A Nanobody Against a BolA Family Regulator

A tyrosine at the end of a helix is the most distinctive feature of this site: a large aromatic side chain, followed directly by a loop, on a surface otherwise rich in lysine and aspartate. The target is a BolA family transcriptional regulator from a Gammaproteobacteria bacterium, and the binder is a nanobody. Everything said here about binding, structures and outcomes alike, comes from computed models and not from measurement.

Target sequence: MDNNQIQELIRSYLDDVSDLSISGQDCNFSIKIVSKDFINMSTIDRHKVIMKLFTDLLQSGELHAISLDLKAPSEV

Starting binder sequence: QVQLVETGGGSVQAGDSLTLSCAASERIFRTYNMGWYRQVPGKEREPVAALDVVYDRTNYADSVEGRFTISRDNAKNTMYLRMSSLKPEDTAVYYCAAWTAVRGFDSPNYWGQGTQVTVSS

Co-folded model of the target and the binder:
């Protein structure tokens, strides 16, 4: 699984993505997302929702680990 | 693309039961909230029942609570609405709906084609 595939999953799910940064390799990725969709969401809810996008890939072994940094635009 | 396919509509008598099904793709089923809406001609679609994908919670409209049960079969990627003690007032087109978990509970992104339920007295 590569950077472009991760971007497509995220951008197809969220209505707004003002910033998206993906780093890492060997199926271990750090992902930073800035989105208006997070404005009224707790940090815990943000993580639960976004982790749902990757659950199957983690179970299949296509991803080993994902680290998430999820912010609304006013929080940057 | 999102495809939601309803089946199970039909005509029944008051007091009967009917089960609607909604099939969705695996990605939609695992990552989206899903639910049922209904529409009587000349009125807006109204929520009937919903499943929250993150917390696996169910919500029902007051008019159907205790009579309708929403459920899911993850192996078949299918959501159900079991409708019991049907009344003529339940006559409507029933829509399967889906929305991302970030949109809140009342903001469907996607709709099925609808299935007619008719309840005769």
């Amino acid at each position: 699984m590569d950077n472009n595939q991760i971007q497509e999953l995220i951008r197809s799910y969220l209505d707004d993505v003002s910033d998206l940064s993906i780093s890492g390799q060997d199926c271990n990725f750090s992902i930073k997302i800035v989105s208006k969709d997070f404005i009224n969401m707790s940090t815990i809810d943000r993580h639960k929702v976004i982790m749902k996008l990757f659950t199957d890939l983690l179970q299949s072994g296509e991803l080993h680990a994902i680290s998430l940094d999820l912010k609304a635009p006013s929080e940057v | 693309q999102v495809q939601l396919v309803e089946t199970g509509g039909g005509s029944v008598q008051a007091g009967d039961s009917l089960t609607l099904s909604c099939a969705a793709s695996e990605r939609i089923f695992r990552t989206y909230n899903m639910g049922w809406y209904r529409q009587v001609p000349g009125k807006e679609r109204e929520p009937v029942a919903a499943l929250d994908v993150v917390y696996d919670r169910t919500n029902y409209a007051d008019s159907v609570e205790g009579r309708f049960t929403i459920s899911r079969d993850n192996a078949k990627n299918t959501m159900y609405l079991r409708m019991s003690s049907l009344k003529p007032e339940d006559t409507a087109v029933y829509y399967c709906a889906a929305w991302t978990a970030v949109r809140g509970f009342d903001s469907p992104n996607y709709w099925g084609q609808g299935t007619q339920v008719t309840v005769s007295s």

The tyrosine is the target's Y13, with L14 and D15 in the loop after it. The rest of the site is helical: D37, D45, K48, V49, K52, L53 and D56 matter most. In the starting design, all three binding loops of the nanobody take part. In CDR1, binder R30 forms a salt bridge with target D56, T31 makes a backbone hydrogen bond to Y13, and Y32 rests against Y13. In CDR2, V54 sits on K48 and V49, while Y55 hydrogen-bonds to D45 and covers K48. In CDR3, T100 touches Y13, A101 makes a second backbone hydrogen bond to Y13 and meets V49, V102 reaches L14, D37 and M41, and R103 pairs with D15. This design serves as the running best at the outset.

1. Carrying Y32W in CDR1 and V54F in CDR2, the binder is predicted to be impaired in binding relative to the running best, which stays in place. Y32 lies against the target's Y13, and V54 against K48 and V49. The model finds no reliable placement for W32 or F54, so their new contacts cannot be read. Both swaps add bulk, which the site may accommodate poorly, but the pair does not show which one matters more.

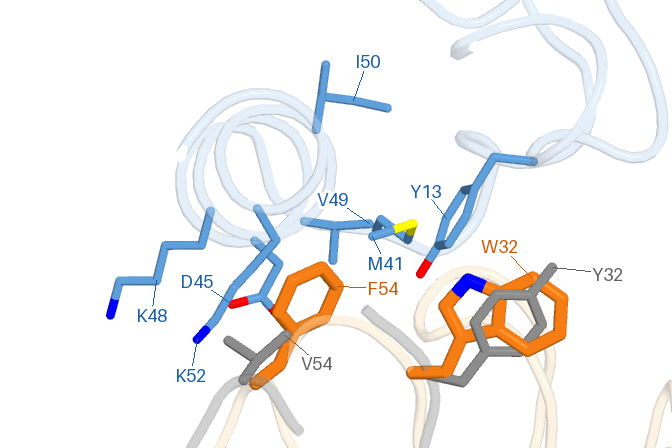
Close-up of Y32W and V54F laid onto the earlier design's pose, with old side chains gray, new ones orange and target residues, including Y13, K48 and V49, blue. These views use one predicted model apiece and draw its polar contacts as dashes; a bond that most other predictions lack is treated as absent in the text.

2. Our model estimates that T100N, in CDR3, diminishes binding; the running best is kept. T100 is a small side chain touching the target's Y13. Asparagine is more polar and lacks threonine's methyl group, so it is probably a poorer partner for an aromatic ring. The variant's pose is too uncertain to show what N100 does instead.

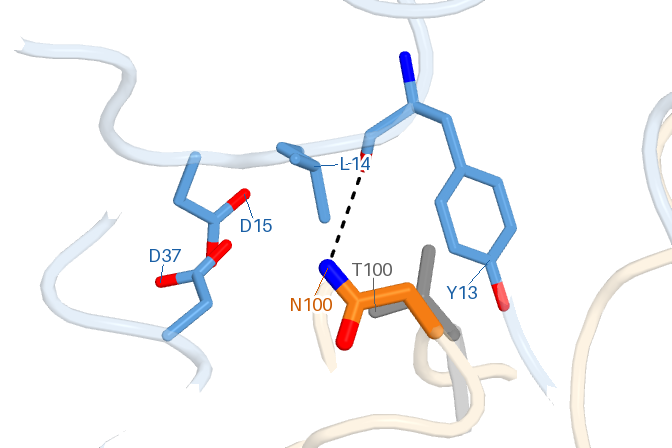
Close-up of T100N near target residues Y13, L14, D15 and D37.

3. The variant with V53P and Y55Q, both in CDR2, is predicted to show much weaker binding than the running best, and is set aside. V53 makes only slight contact with the target's K52, whereas Y55 hydrogen-bonds to D45 and covers K48. Glutamine is polar but has no aromatic ring to lay over K48, a likely part of the loss. The two swaps came together, and neither new side chain is placed with confidence.

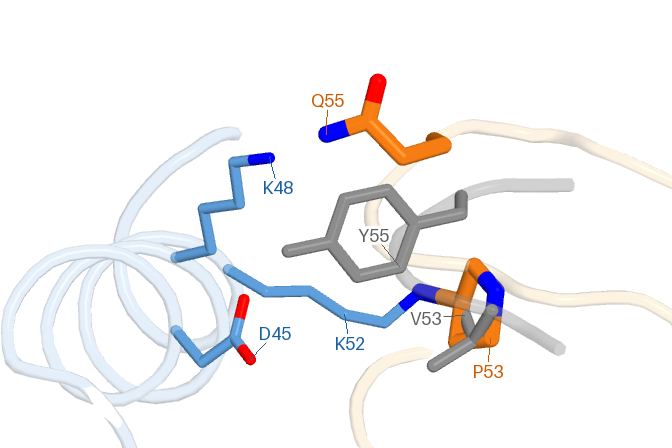
Close-up of V53P and Y55Q near target residues D45, K48 and K52.

4. Carrying T31D in CDR1 and Y55M in CDR2, the binder is predicted to be severely impaired in binding relative to the running best, which does not change. T31 holds Y13 through its backbone and touches K52 and L53; Y55 again supplies the link to D45 and K48. Methionine is apolar and cannot replace the tyrosine's hydroxyl, which may account for some of the damage. D31 might have been expected to suit K52, but the pose is unreliable and the two effects cannot be separated.

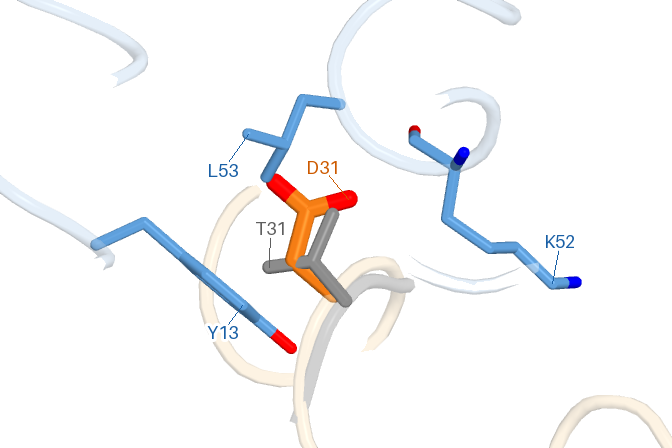
Close-up of T31D laid onto the earlier design's pose, near target residues Y13, K52 and L53.

5. Our model estimates that V53F together with R57T, both in CDR2, boosts binding, and this candidate becomes the running best. V53 hardly meets the target's K52, while F53 lies firmly against it; the larger side chain probably covers more of the lysine. Residue 57 has no lasting target contact before or after. Elsewhere, binder E26 no longer sits close to the like-charged D56, and V102 loses M41. The gain belongs to the pair, since neither swap is tested alone.

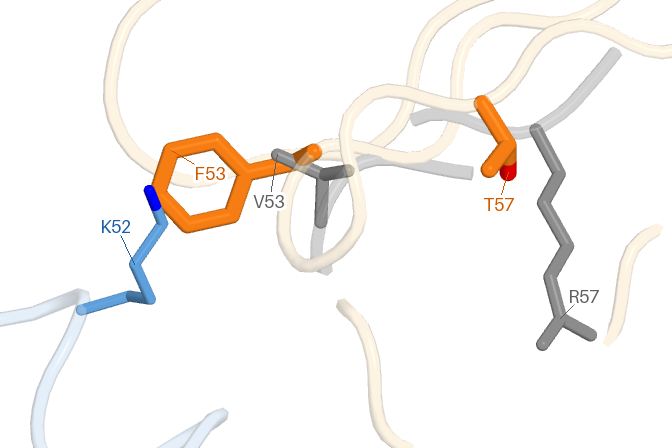
Close-up of V53F and R57T near target residue K52.

6. The variant with R30S in CDR1 and Y55P in CDR2 is predicted to show far weaker binding than the running best, which is retained. R30 is the salt-bridge partner of the target's D56, and Y55 bonds to D45 and covers K48. Serine carries no charge to offer D56, and proline has neither ring nor hydroxyl of the tyrosine kind. Either loss could plausibly be costly, though no dependable pose shows how they divide.

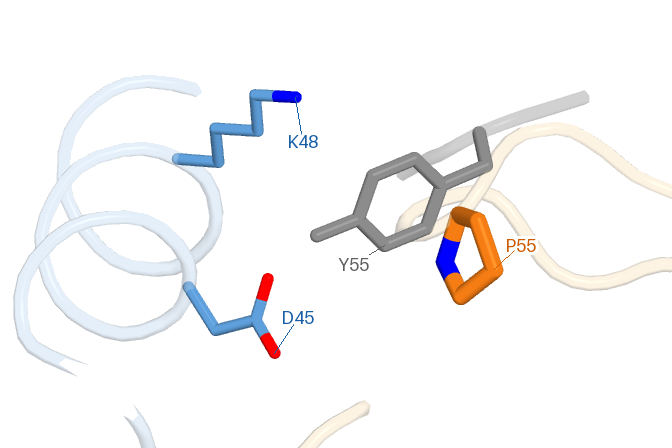
Close-up of Y55P laid onto the earlier design's pose, near target residues D45 and K48.

7. Carrying F53M in CDR2 and V102Y in CDR3, the binder is predicted to be impaired in binding relative to the running best, which stands. On paper the contacts multiply. M53 still covers K52 and adds a backbone hydrogen bond to it. V102 meets only L14 and D37, but Y102 also reaches Y13, F38, M41 and V49, and its side chain bonds to the backbone of R46. E26 returns to the neighborhood of D56. These contacts do not explain the predicted loss.

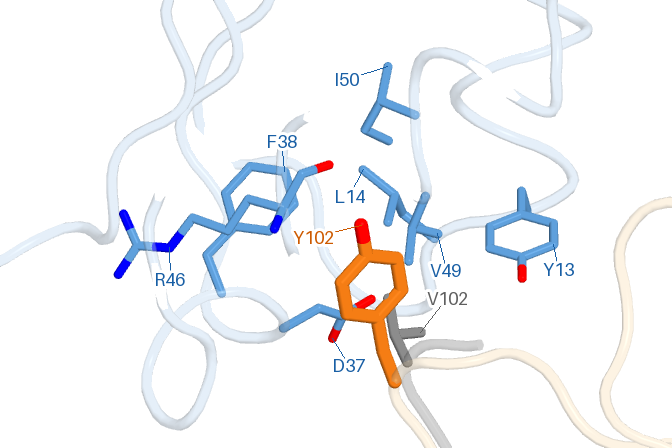
Close-up of V102Y near target residues including Y13, L14, D37 and R46.

8. Our model estimates that G104S, in CDR3, boosts binding, and S104 is carried forward in the new running best. Neither G104 nor S104 has a steady contact with the target. The only change at the interface is that binder E26 again lies near D56, a pairing of like charges that should not help. The contacts therefore leave the gain unexplained; an effect within the binder's own loop is possible but not shown.

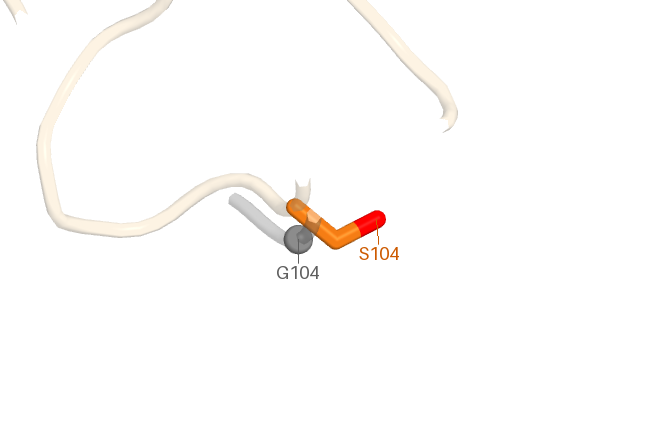
Close-up of G104S, with no target residue close enough to be drawn.

9. The variant with T31Q in CDR1 and Y55K in CDR2 is predicted to show much weaker binding than the running best, which remains. Q31 keeps the backbone bond to Y13 and the contact with L53. K55, by contrast, loses the hydrogen bond to D45 and the contact with K48, and has nothing steady in their place. Its positive charge near K48 may be unwelcome. The contacts point toward position 55, but the pairing stops short of proving it.

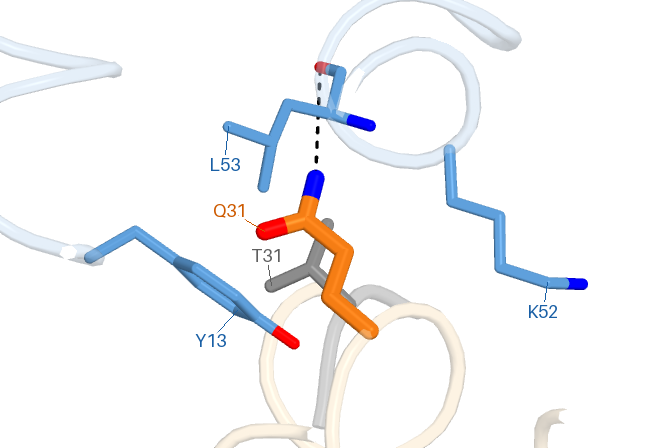
Close-up of T31Q near target residues Y13, K52 and L53.

10. Carrying A101P, in CDR3, the binder is predicted to be severely impaired in binding relative to the running best, which is unchanged. A101 gives a backbone hydrogen bond to Y13 and rests on V49. Proline's backbone has less capacity for hydrogen bonding, so that bond is probably at risk. The model offers no trustworthy placement of P101 to confirm it.

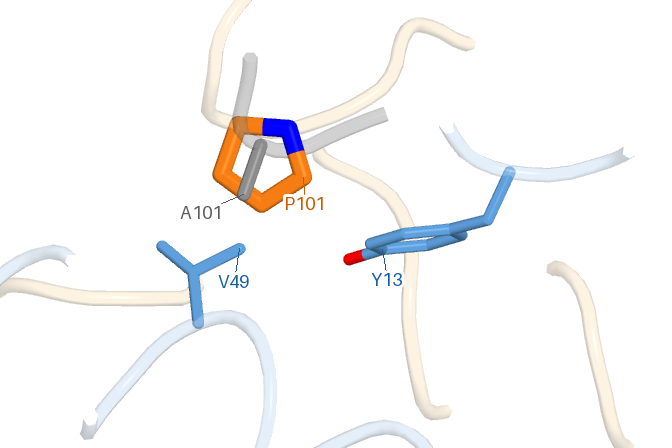
Close-up of A101P near target residues Y13 and V49.

11. Our model estimates that F53I, in CDR2, greatly diminishes binding, so F53 stays in the running best. Both side chains are apolar, and both lie against the target's K52. Isoleucine is smaller and not aromatic, but the listed contact is the same, and the size of the predicted loss has no clear explanation in it.

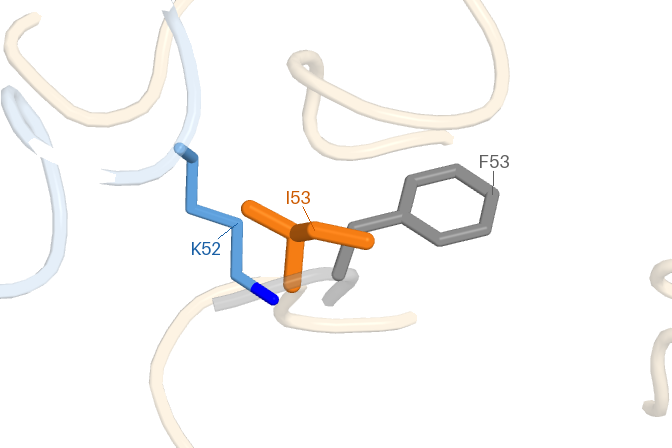
Close-up of F53I near target residue K52.

12. The variant with Y32F in CDR1 and V102S in CDR3 is predicted to show far weaker binding than the running best, which is kept. Y32 lies on Y13, and V102 on L14 and D37. Phenylalanine keeps the ring but drops the hydroxyl; serine gives up valine's apolar surface, probably a poor trade beside L14. With no firm pose, the two contributions stay entangled.

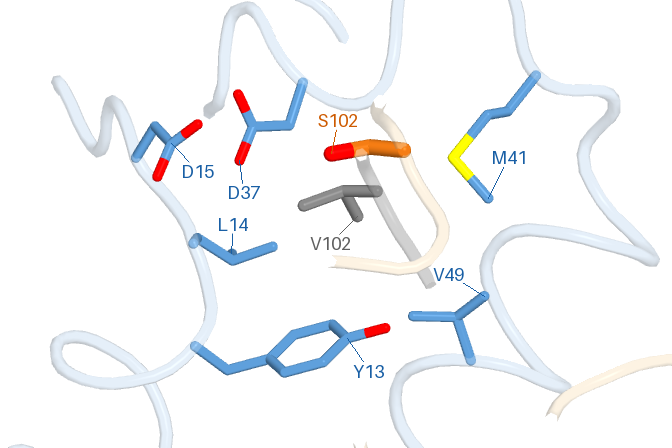
Close-up of V102S near target residues including Y13, L14, D37 and V49.

13. Carrying V102K alone, in CDR3, the binder is predicted to be severely impaired in binding relative to the running best, which holds. A positive charge near the target's D37 might look attractive. Yet V102 also meets L14, and a long, charged lysine is probably a poor substitute for a compact apolar side chain there. K102 has no reliable placement.

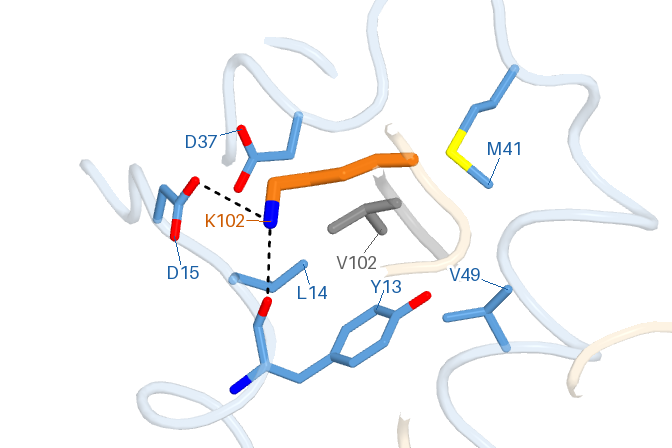
Close-up of V102K near target residues including Y13, L14, D37 and V49.

14. Our model estimates that V54T with Y55D, both in CDR2, greatly diminishes binding; the running best is untouched. V54 covers K48 and V49, and Y55 bonds to D45. An aspartate at 55 would bring a negative charge toward the like-charged D45, a likely source of repulsion. Threonine is also more polar than valine, and the joint swap cannot apportion the loss.

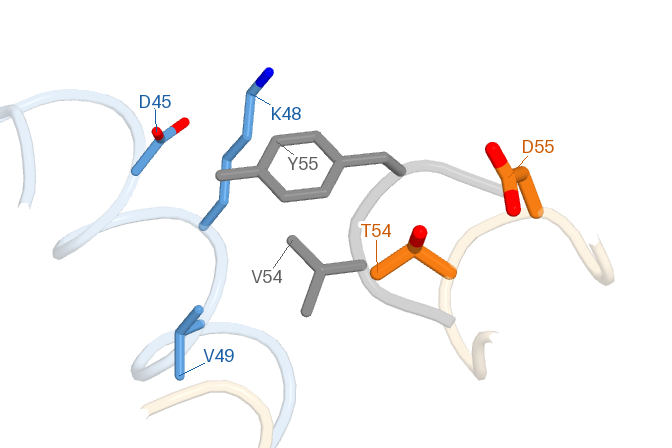
Close-up of V54T and Y55D near target residues D45, K48 and V49.

15. The variant with T100E and V102M, both in CDR3, is predicted to show much weaker binding than the running best, which persists. T100 touches Y13, and V102 touches L14 and D37. Glutamate adds negative charge to a region that already holds the target's D15 and D37, which is probably unfavorable. Methionine stays apolar but is longer than valine; its share is unknown, as the pose is unsettled.

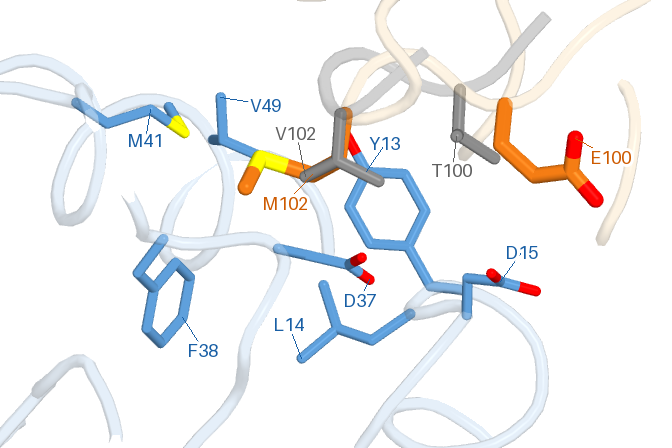
Close-up of T100E and V102M near target residues including Y13, L14, D15 and D37.

16. Carrying T31A in CDR1 and F53M in CDR2, the binder is predicted to be impaired in binding relative to the running best, which stays. A31 keeps the backbone bond to Y13, as a backbone contact can when the side chain changes, and it touches K52 as well as L53. M53, however, only grazes K52, where F53 covers it. That lost cover may contribute, though T31A is not excluded.

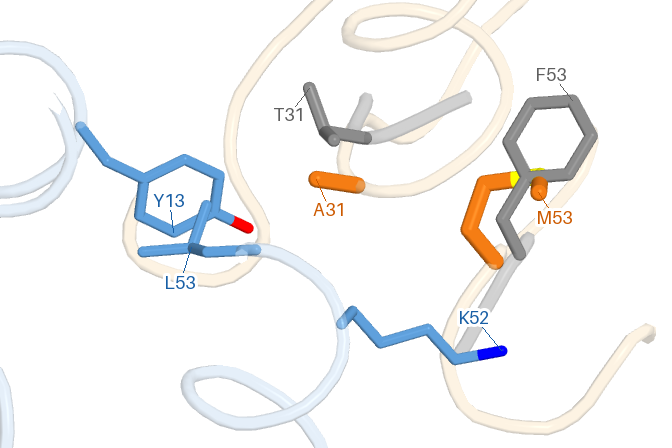
Close-up of T31A and F53M near target residues Y13, K52 and L53.

17. Our model estimates that V54F in CDR2 with A101V in CDR3 greatly diminishes binding, and the running best is retained. Both original residues meet the target's V49; V54 also covers K48, and A101 bonds to Y13 through its backbone. Both replacements are larger, so crowding around V49 is a plausible cause. No confident pose is available to test that idea.

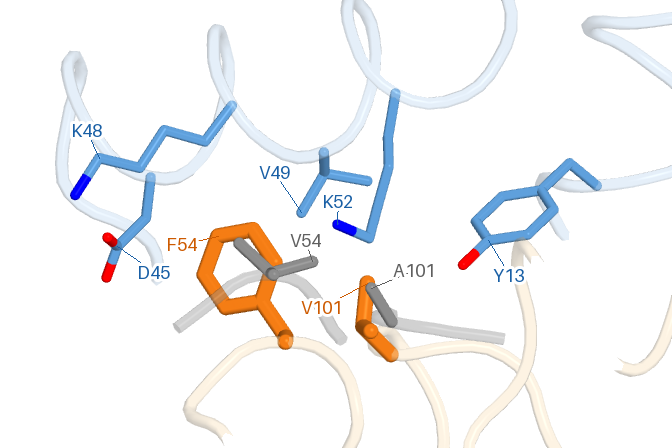
Close-up of V54F and A101V near target residues including Y13, K48 and V49.

18. The variant with F53I in CDR2 and A101P in CDR3 is predicted to show stronger binding than the running best, and takes its place. I53 keeps its contact with K52. P101 gives up the backbone bond to Y13 but now rests on Y13 as well as V49, while T100's side chain gains a hydrogen bond to Y13's backbone. T31 shifts from L53 to Y13, and E26 moves away from D56. The new T100 bond may offset the lost one. Each swap alone is predicted to be harmful, so the benefit belongs to the combination.

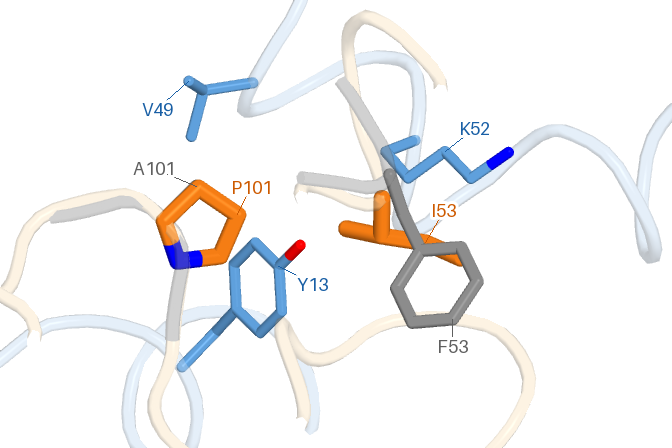
Close-up of F53I and A101P near target residues Y13, V49 and K52.

19. Carrying V102Y, in CDR3, the binder is predicted to be severely impaired in binding relative to the running best, which is kept. V102 touches only D37 here, while Y102 spreads over Y13, L14, D37, F38, M41 and V49. In exchange, T100 loses its side-chain bond to Y13's backbone, and R103 loses its packing against D15. The bulky ring probably disturbs its neighbors more than its own contacts repay.

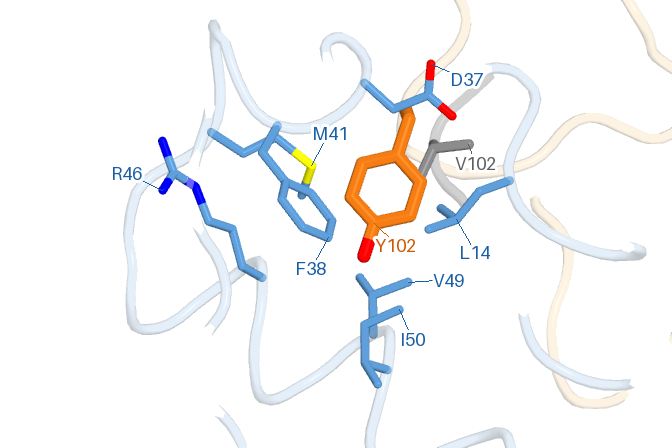
Close-up of V102Y near target residues including L14, D37, F38 and M41.

The overall best is the candidate that joined F53I with A101P. It differs from the start by V53I, R57T, A101P and G104S, and is predicted to bind far better, through an interface modelled with moderate confidence.

Final binder sequence: QVQLVETGGGSVQAGDSLTLSCAASERIFRTYNMGWYRQVPGKEREPVAALDIVYDTTNYADSVEGRFTISRDNAKNTMYLRMSSLKPEDTAVYYCAAWTPVRSFDSPNYWGQGTQVTVSS

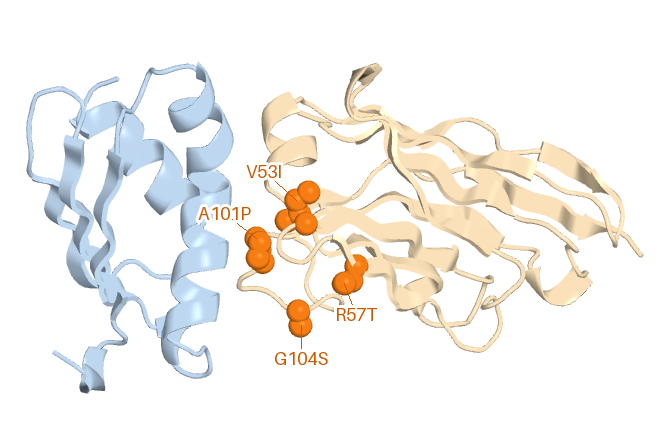
The whole final complex, with the target pale blue, the binder pale orange and the side chains that differ from the start shown as orange spheres.

What this target wants, so far as the predictions can say, is a close fit around Y13 flanked by well-placed polar contacts. At binder position 55 they favor tyrosine, whose ring and hydroxyl probably serve K48 and D45 together; glutamine, methionine, proline, lysine and aspartate are all predicted to fare much worse, though always alongside another swap. Position 102 favors a compact apolar valine: lysine and tyrosine are predicted to fail even alone, and extra contacts do not rescue tyrosine. Position 54 also favors valine against K48 and V49, with phenylalanine and threonine tested only in pairs.

Around Y13, the predictions favor tyrosine at 32 and threonine at 31 and 100, with T100N the only one of these replacements tested alone. R30 and R103 suit the acidic D56 and D15, but R30 is tested only in a pair and R103 not at all. Position 53 wants an apolar side chain over K52, but its best identity depends on position 101: isoleucine and proline are predicted to help together and hurt apart. The advice the predictions favor is therefore to avoid bulk at 102, to avoid giving up the tyrosine at 55, and to test swaps at 53 and 101 jointly as well as singly.